The target is a putative pre-16S rRNA nuclease from Bacteria candidate phyla, possibly a single domain of that protein.

Target sequence: MSSSNILALDVGEVRVGVARANNIARIAEPLSTLEVSETIYDDIKSLVEQHDCAVVVVGLPRNMRGEETAQSVRIRAFVGELKQALAVPIVFQDESLTSVKAEQSLQQRKTGYNKGDVDALAAVYILEDYLATSESK

Starting nanobody sequence, numbered sequentially along the chain: EVQLVESGGGLVQAGESLRLSCAASGSLDGVVYMGWYRQPPGKQREGVAAITDDGDENYAESVKGRFAISKANAKNTVYLQMNSLRPEDTAVYYCKVYIRTNQYWGQGTQVTVSS

Predicted complex (target, then binder):
Amino acid sequence: MSSSNILALDVGEVRVGVARANNIARIAEPLSTLEVSETIYDDIKSLVEQHDCAVVVVGLPRNMRGEETAQSVRIRAFVGELKQALAVPIVFQDESLTSVKAEQSLQQRKTGYNKGDVDALAAVYILEDYLATSESK
Amino acid sequence: EVQLVESGGGLVQAGESLRLSCAASGSLDGVVYMGWYRQPPGKQREGVAAITDDGDENYAESVKGRFAISKANAKNTVYLQMNSLRPEDTAVYYCKVYIRTNQYWGQGTQVTVSS
């Protein structure tokens, strides 16, 4: 077993929130928020390479019945394109309400925040859930 | 523990083919993917191909259309079919298994492609 980094993405229509964790320390931290543009896939590839990531985790929202939504269909299409740019696999983490959780956390702080901060923190929550459900024993 | 044993490497001429095999032993509960990496002489290890537990495949751009990854779940074995080999494919090839959040590596097998 060797150390590896894990990148998590909160994929939105306008922005992509990014978080990173190491599999030994298992602490998820916000990394950046990227603007969706023609370069988005190359930007993510660069982060994967810069941080030597072994896997990319993408949050996938579902409704209360576990069914596909318009958002989840868009995310799958985004991942289909991203996959062509990456040499490492992409896996989904079922997640809902991460933006609500992120916004509530930021509101409890007495400092201002923007939508990019919400996106990056939502990516942290996605990654924390991934780490928790993938317990190493 | 998980142990990985690679086989199938060797010396071949440009344009020929090789098939690498990697047999995994031990518990594979929670396998996310298996794959192949390579380290060319004097260079850093780089990803070549990966296949997820549900069969999704990823390839480095330099090998797309020439290499094919596959697996035999009943044998806990992953394969790399390497066609149209070029001298720049010369490297030590490593098997990798990613289980939950941990990665495990084989000892490597040498592939040498002469012109």

Every structure and outcome described here is a computed prediction, and none comes from measurement.

## Step 1: T52P

The T52P change is predicted to hurt binding. Thr52, in the binder's CDR2, only grazes target Pro89, yet with proline in its place the complex can no longer be modelled with confidence. So small a contact hardly explains the result. Proline restricts the backbone and lacks an amide hydrogen, so it may disturb the shape of CDR2. The starting sequence remains the working design.

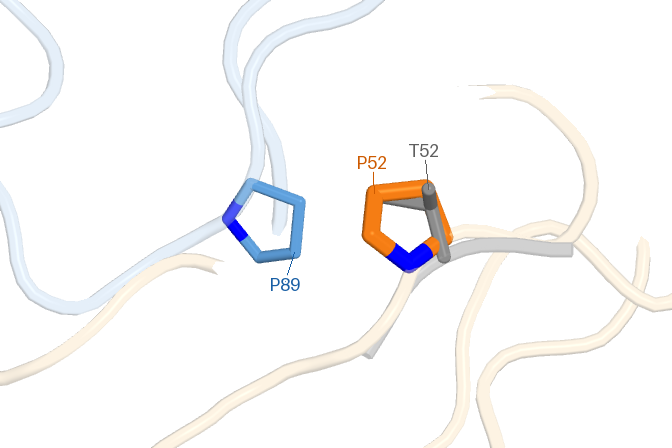
T52P beside target Pro89, with the old side chain in gray, the new one in orange and target residues in blue. Each close-up shows one of several predicted models, with close polar atoms joined by dashes; the text follows the consensus of the predictions, so the two can differ.

## Step 2: Y33L

In the model, Y33L lowers the binder's affinity. Tyr33 of CDR1 hydrogen-bonds to the backbone of target Ala54 and lies against Val55 and Pro89 on the same surface. Leucine is hydrophobic too, but it is shorter, lacks a flat ring and has no hydroxyl to offer. The variant finds no reliable binding position, which suggests that hydrophobicity alone is insufficient here. Tyr33 stays.

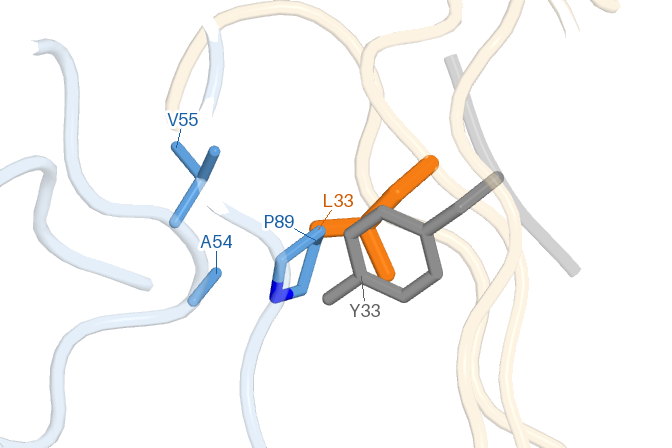
Y33L with target Ala54, Val55 and Pro89.

## Step 3: N58S

With N58S, interaction with the target is expected to be disfavoured. Asn58 of CDR2 rests against target Lys83, the residue that also forms a salt bridge with binder Asp56. Serine keeps the polar character but has less reach, and its placement on the target is uncertain. A plausible reading is that the shorter side chain leaves this patch poorly filled. The substitution is dropped.

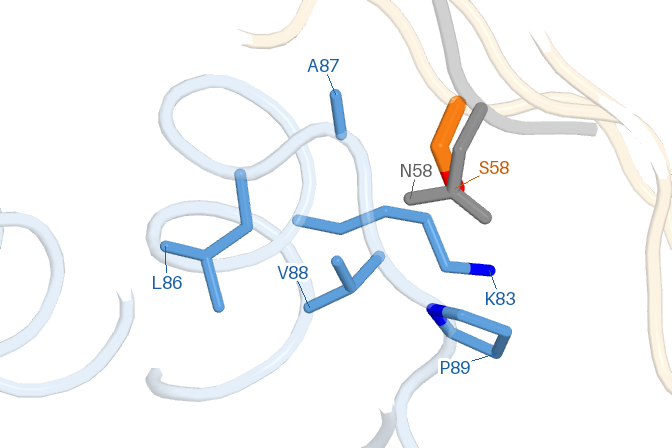
N58S near target Lys83 and the stretch from Leu86 to Pro89.

## Step 4: N58P

For N58P, predicted binding deteriorates relative to the working design. Again the asparagine that leans on target Lys83 is removed, and again no dependable complex emerges. Proline's ring folds back onto its own backbone, so it probably reaches the target poorly and may also strain this end of CDR2. Asn58 is retained.

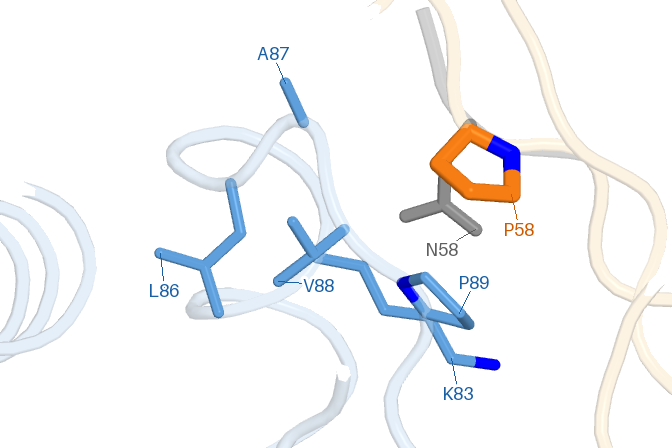
N58P alongside target Lys83, Leu86, Ala87, Val88 and Pro89.

## Step 5: T101Q+Q103L

The T101Q+Q103L change hurts binding in the prediction. Both positions lie in CDR3. Thr101 hydrogen-bonds through its backbone to target Ser4 and Asn23, bonds to Arg26 and touches Ile6. Gln103 lies along the target's N-terminus, pairing backbone to backbone with Ser2, making further hydrogen bonds to Ser2 and the Ser3 backbone, and resting on Ser4.

The model cannot place the double variant convincingly. Leucine cannot make glutamine's side-chain hydrogen bonds, which is one possible cause, but the effects of the two substitutions cannot be separated. Neither is carried forward.

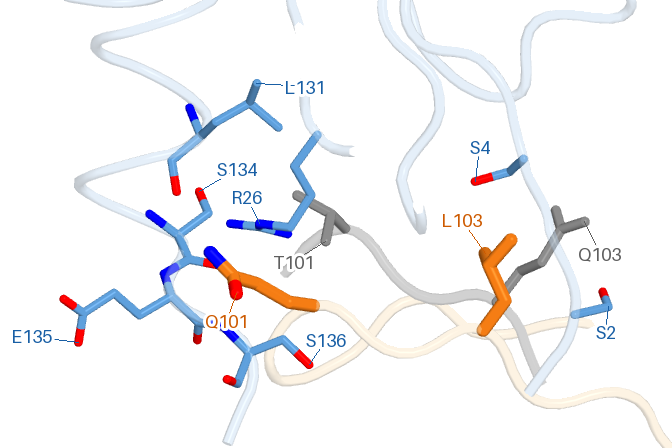
T101Q+Q103L laid onto the earlier design's pose, with target residues including Ser2, Ser4, Arg26, Leu131 and Ser134.

## Step 6: E57Q

E57Q keeps the predicted affinity about the same. Glu57 of CDR2 hydrogen-bonds to target Lys83 through its backbone, and Gln57 does likewise. A main-chain bond can survive a change of side chain, and the negative charge appears to contribute little. With nothing gained, the working design keeps Glu57.

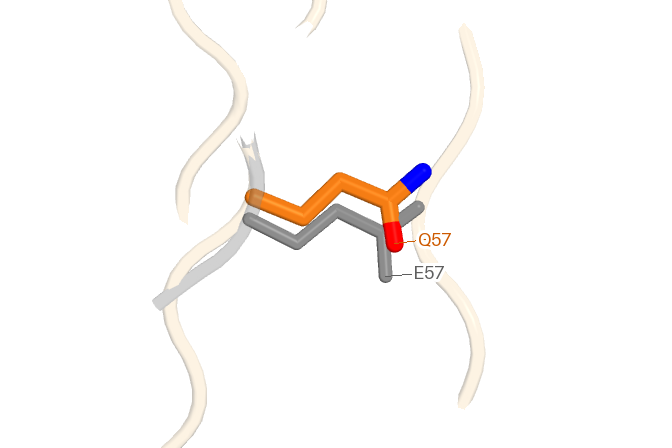
E57Q, with no target residue close enough to be drawn.

## Step 7: Y98F

With Y98F, interaction with the target is predicted to be favoured. Tyr98 of CDR3 sits against target Ala54 and Val55, and phenylalanine preserves that packing. The tyrosine hydroxyl has no hydrogen-bond partner on the target, so a plain aromatic ring may suit this nonpolar spot better. Elsewhere, binder Asn58 gains a hydrogen bond to the backbone of target Val88, so a small adjustment of the whole interface may also contribute. Phe98 enters the working design.

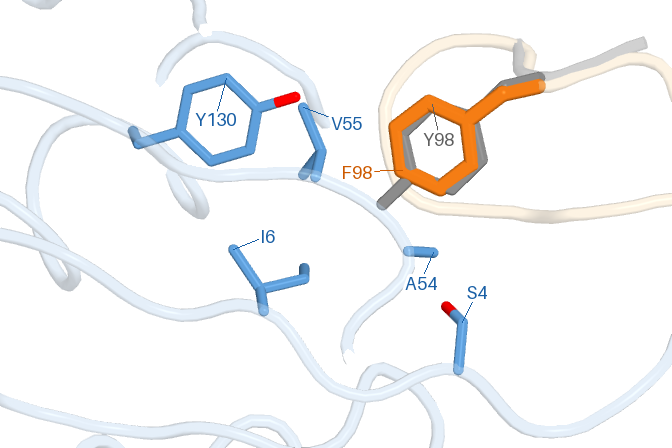
Y98F among target Ser4, Ile6, Ala54, Val55 and Tyr130.

## Step 8: N58Y+T101Q

For N58Y+T101Q, computed binding improves on the working design. Binder Asn58 touches target Lys83 and Val88 and bonds to the Val88 backbone. Tyr58 spreads across Lys83, Ala87, Val88, Pro89 and Ile90, and bonds to the Ile90 backbone instead. A broad ring with a polar tip is a natural match for a surface where nonpolar side chains adjoin accessible main chain. Next door, binder Glu57 loses its backbone bond to Lys83.

In CDR3, Gln101 keeps the backbone bonds to target Ser4 and Asn23. It gives up threonine's contacts with Ile6, Tyr130 and Arg26, and reaches along a target helix to pack against Leu131 and hydrogen-bond to Ser134. This step cannot assign the gain to either substitution, though it shows that Gln101, also present in step 5, can be accommodated in this setting. Both are carried forward.

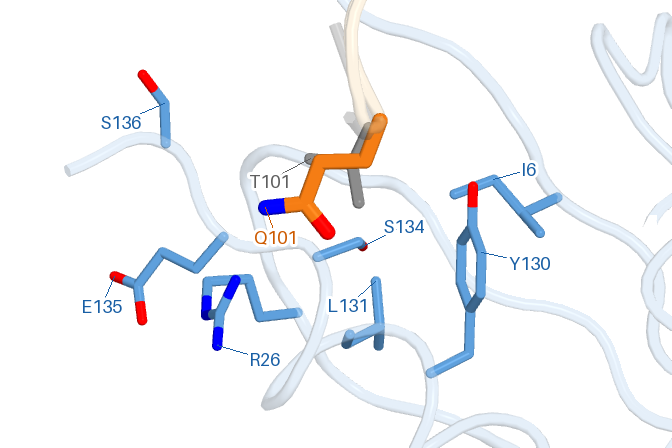
The T101Q substitution with target residues including Ile6, Arg26, Tyr130, Leu131 and Ser134.

## Step 9: R100N

The R100N change is predicted to help binding. In the working design, Arg100 of CDR3 makes a backbone hydrogen bond to target Tyr130 and lies against Ser136. Asn100 instead contacts Lys137, the target's last residue, while the neighbouring binder Gln101 gains packing on Tyr130 and a hydrogen bond to its backbone. Replacing a long, positive side chain with a short, neutral one may ease repulsion near the lysine and let the loop settle against the helix. Asn100 joins the working design.

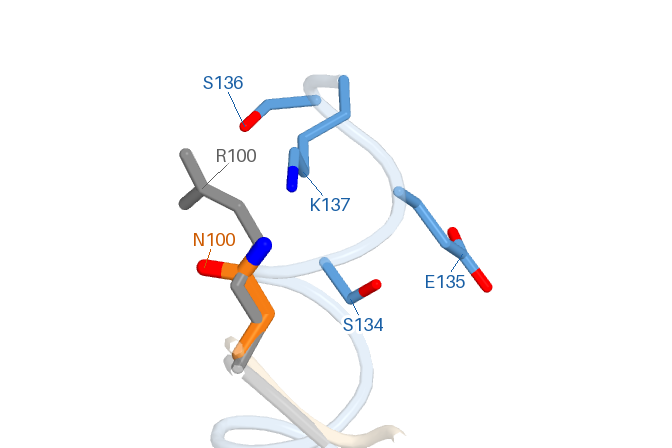
R100N beside target Ser134, Glu135, Ser136 and Lys137.

## Step 10: K96L

K96L sharply lowers the modelled affinity. Lys96, at the base of CDR3, makes only marginal contact with target Ala54, and the same is true of leucine. The differences appear elsewhere. Binder Gln101 and Asn102 lose their hydrogen bonds to target Asn23, and Asn102 leaves Met1. Binder Tyr94 and Trp105 now touch Met1, and Gln103 bonds to Ser4, but these additions evidently do not compensate.

Lys96 may therefore support the arrangement of CDR3 while scarcely meeting the target itself. It is kept.

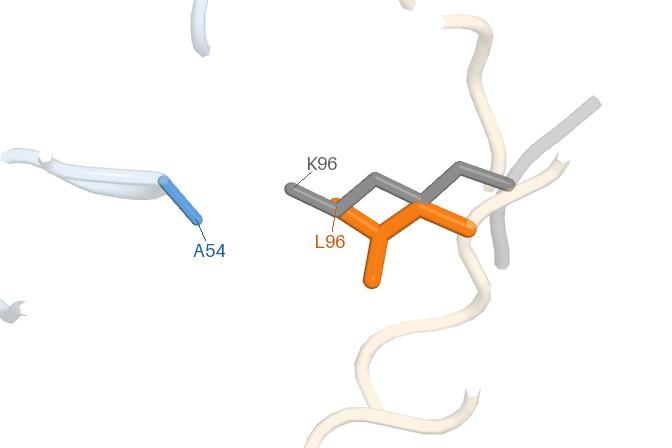
K96L near target Ala54.

## Step 11: Y58N

With Y58N, interaction with the target is expected to be strongly disfavoured. This reversal removes the ring that covers target Lys83 and Ala87 through Ile90, along with its bond to the Ile90 backbone, and no trustworthy binding arrangement remains. As a single substitution, it shows that Tyr58 matters greatly to the working design.

Asparagine is adequate in the starting sequence, so the substitutions made since then, all the others being in CDR3, may have increased the reliance on tyrosine. It also leaves open whether Gln101 is any advantage by itself. Tyr58 stays.

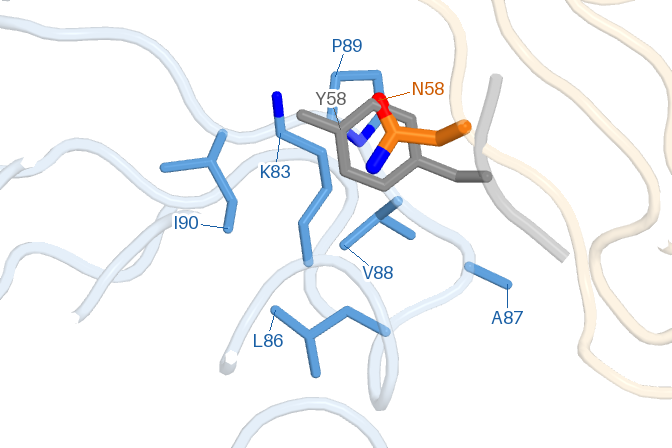
Y58N with target Lys83 and the segment from Leu86 to Ile90.

## Step 12: Y58S

For Y58S, predicted binding deteriorates steeply against the working design. Serine retains a hydroxyl, but holds it close to the binder's backbone, probably too far from target Ile90, and has no ring to lay over Val88 and Pro89. The model again fails to settle on a complex. Together with the asparagine and proline variants, this suggests that the position rewards reach and surface area. The working design is unchanged.

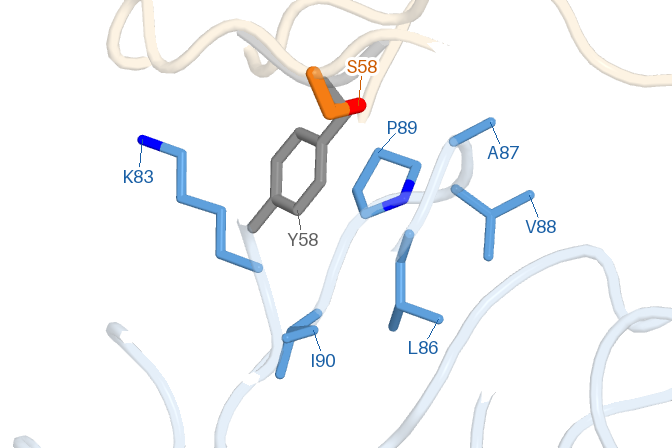
Y58S laid onto the earlier design's pose, beside target Lys83 and Leu86 through Ile90.

## Step 13: Y33S

The Y33S change is computed to hurt binding severely. Binder Tyr33 still bonds to the backbone of target Ala54 and rests on Pro89, whereas the serine variant has no well-defined position on the target. Leucine in step 2 offers bulk without a hydroxyl, and serine offers a hydroxyl without bulk. Since neither suffices, the site seems to need both, with the ring holding the hydroxyl at the proper distance. Tyr33 is retained.

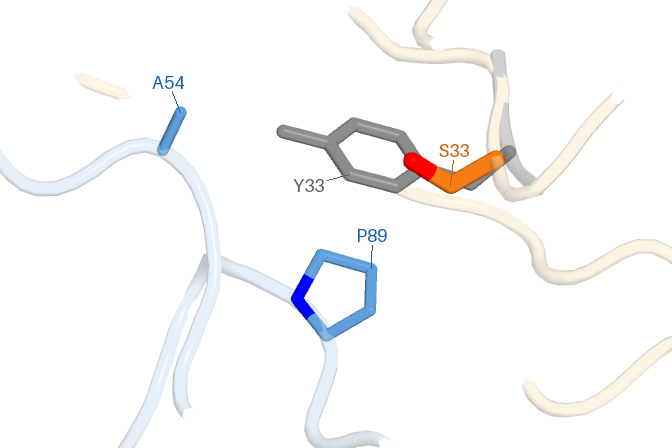
Y33S laid onto the earlier design's pose, with target Ala54 and Pro89.

## Step 14: Y58F+F98Q

Y58F+F98Q greatly lowers the predicted affinity, and the binder adopts a different pose. Phe58 lies against target Arg20, Ala21 and Asn22, having left the patch from Lys83 to Ile90. Gln98 touches target Ile24 in place of Ala54 and Val55.

The pair removes the hydroxyl that presumably bonds to Ile90 and puts a polar amide where a ring meets nonpolar side chains. Either could unsettle the original arrangement, and the new contacts, belonging to another pose, cannot tell which does. Both substitutions are discarded.

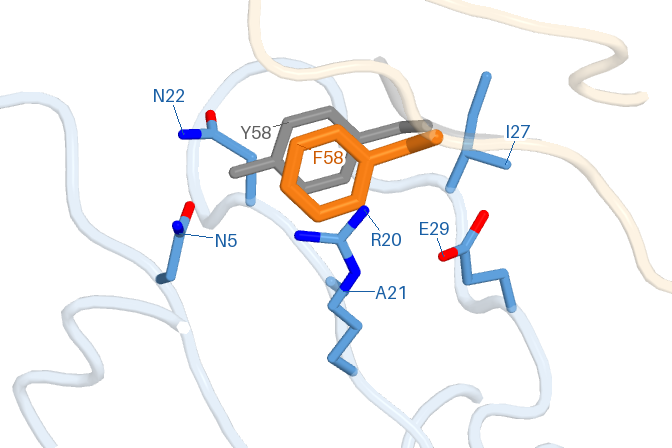
Y58F with the old binder laid onto the new pose, near target residues including Arg20, Ala21 and Asn22.

## Step 15: Y59F

With Y59F, interaction with the target is predicted to be essentially unaffected. Tyr59 of CDR2 only brushes target Leu86 and Ala87, and phenylalanine does the same. Although it adjoins Tyr58 in the binder, this side chain is peripheral, and its hydroxyl appears dispensable. The working design keeps Tyr59.

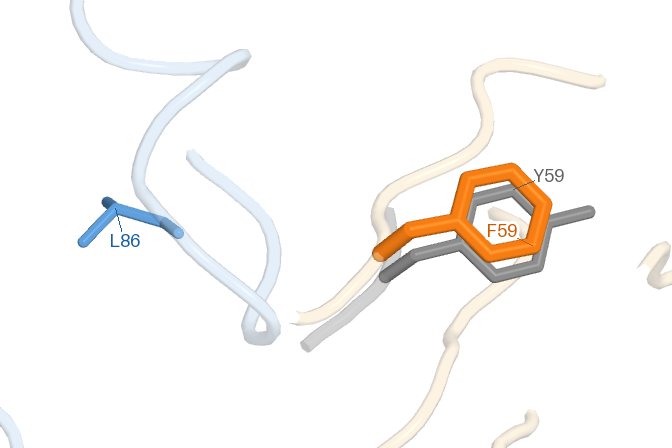
Y59F next to target Leu86.

## What the target asks of a binder

The best design overall carries N58Y+Y98F+R100N+T101Q. It is predicted to bind far better than the starting nanobody, with a confidently modelled interface.

Final sequence: EVQLVESGGGLVQAGESLRLSCAASGSLDGVVYMGWYRQPPGKQREGVAAITDDGDEYYAESVKGRFAISKANAKNTVYLQMNSLRPEDTAVYYCKVFINQNQYWGQGTQVTVSS

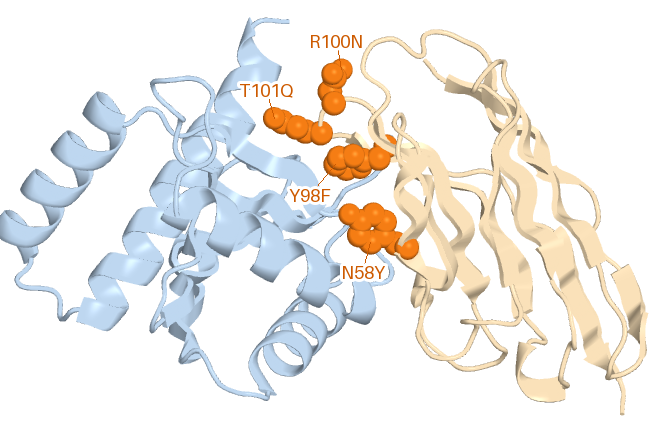
The whole final complex, with the target in pale blue, the binder in pale orange and the side chains that differ from the start as orange spheres.

The predictions favour aromatic side chains over the target's largely nonpolar surface at Ala54, Val55 and Ala87 through Ile90. Tyrosine is preferred at binder positions 33 and 58, where it combines packing with hydrogen bonds to the target backbone at Ala54 and Ile90. Phenylalanine is preferred at position 98, where a hydroxyl finds no partner on the target. Salt bridges from binder Asp56 to target Lys83 and from binder Arg45 to target Asp52 accompany this core, although neither is tested by substitution.

At the CDR3 tip, the favoured design uses neutral polar residues. Asn100 is preferred to arginine near target Lys137. Gln101 bonds to target Asn23, Arg26 and Tyr130 in the final model, though its separate benefit is unproven, and Asn102 and Gln103 engage Asn23 and the target's N-terminus. Binder positions 57 and 59 tolerate conservative changes without gain.

The predictions argue against smaller side chains at binder positions 33 and 58, proline at 52 or 58, and leucine in place of Lys96, as well as the pairs T101Q+Q103L and Y58F+F98Q. They favour keeping Thr52 and Lys96 despite their modest contact with the target, probably because these residues help position the loops that carry the interface.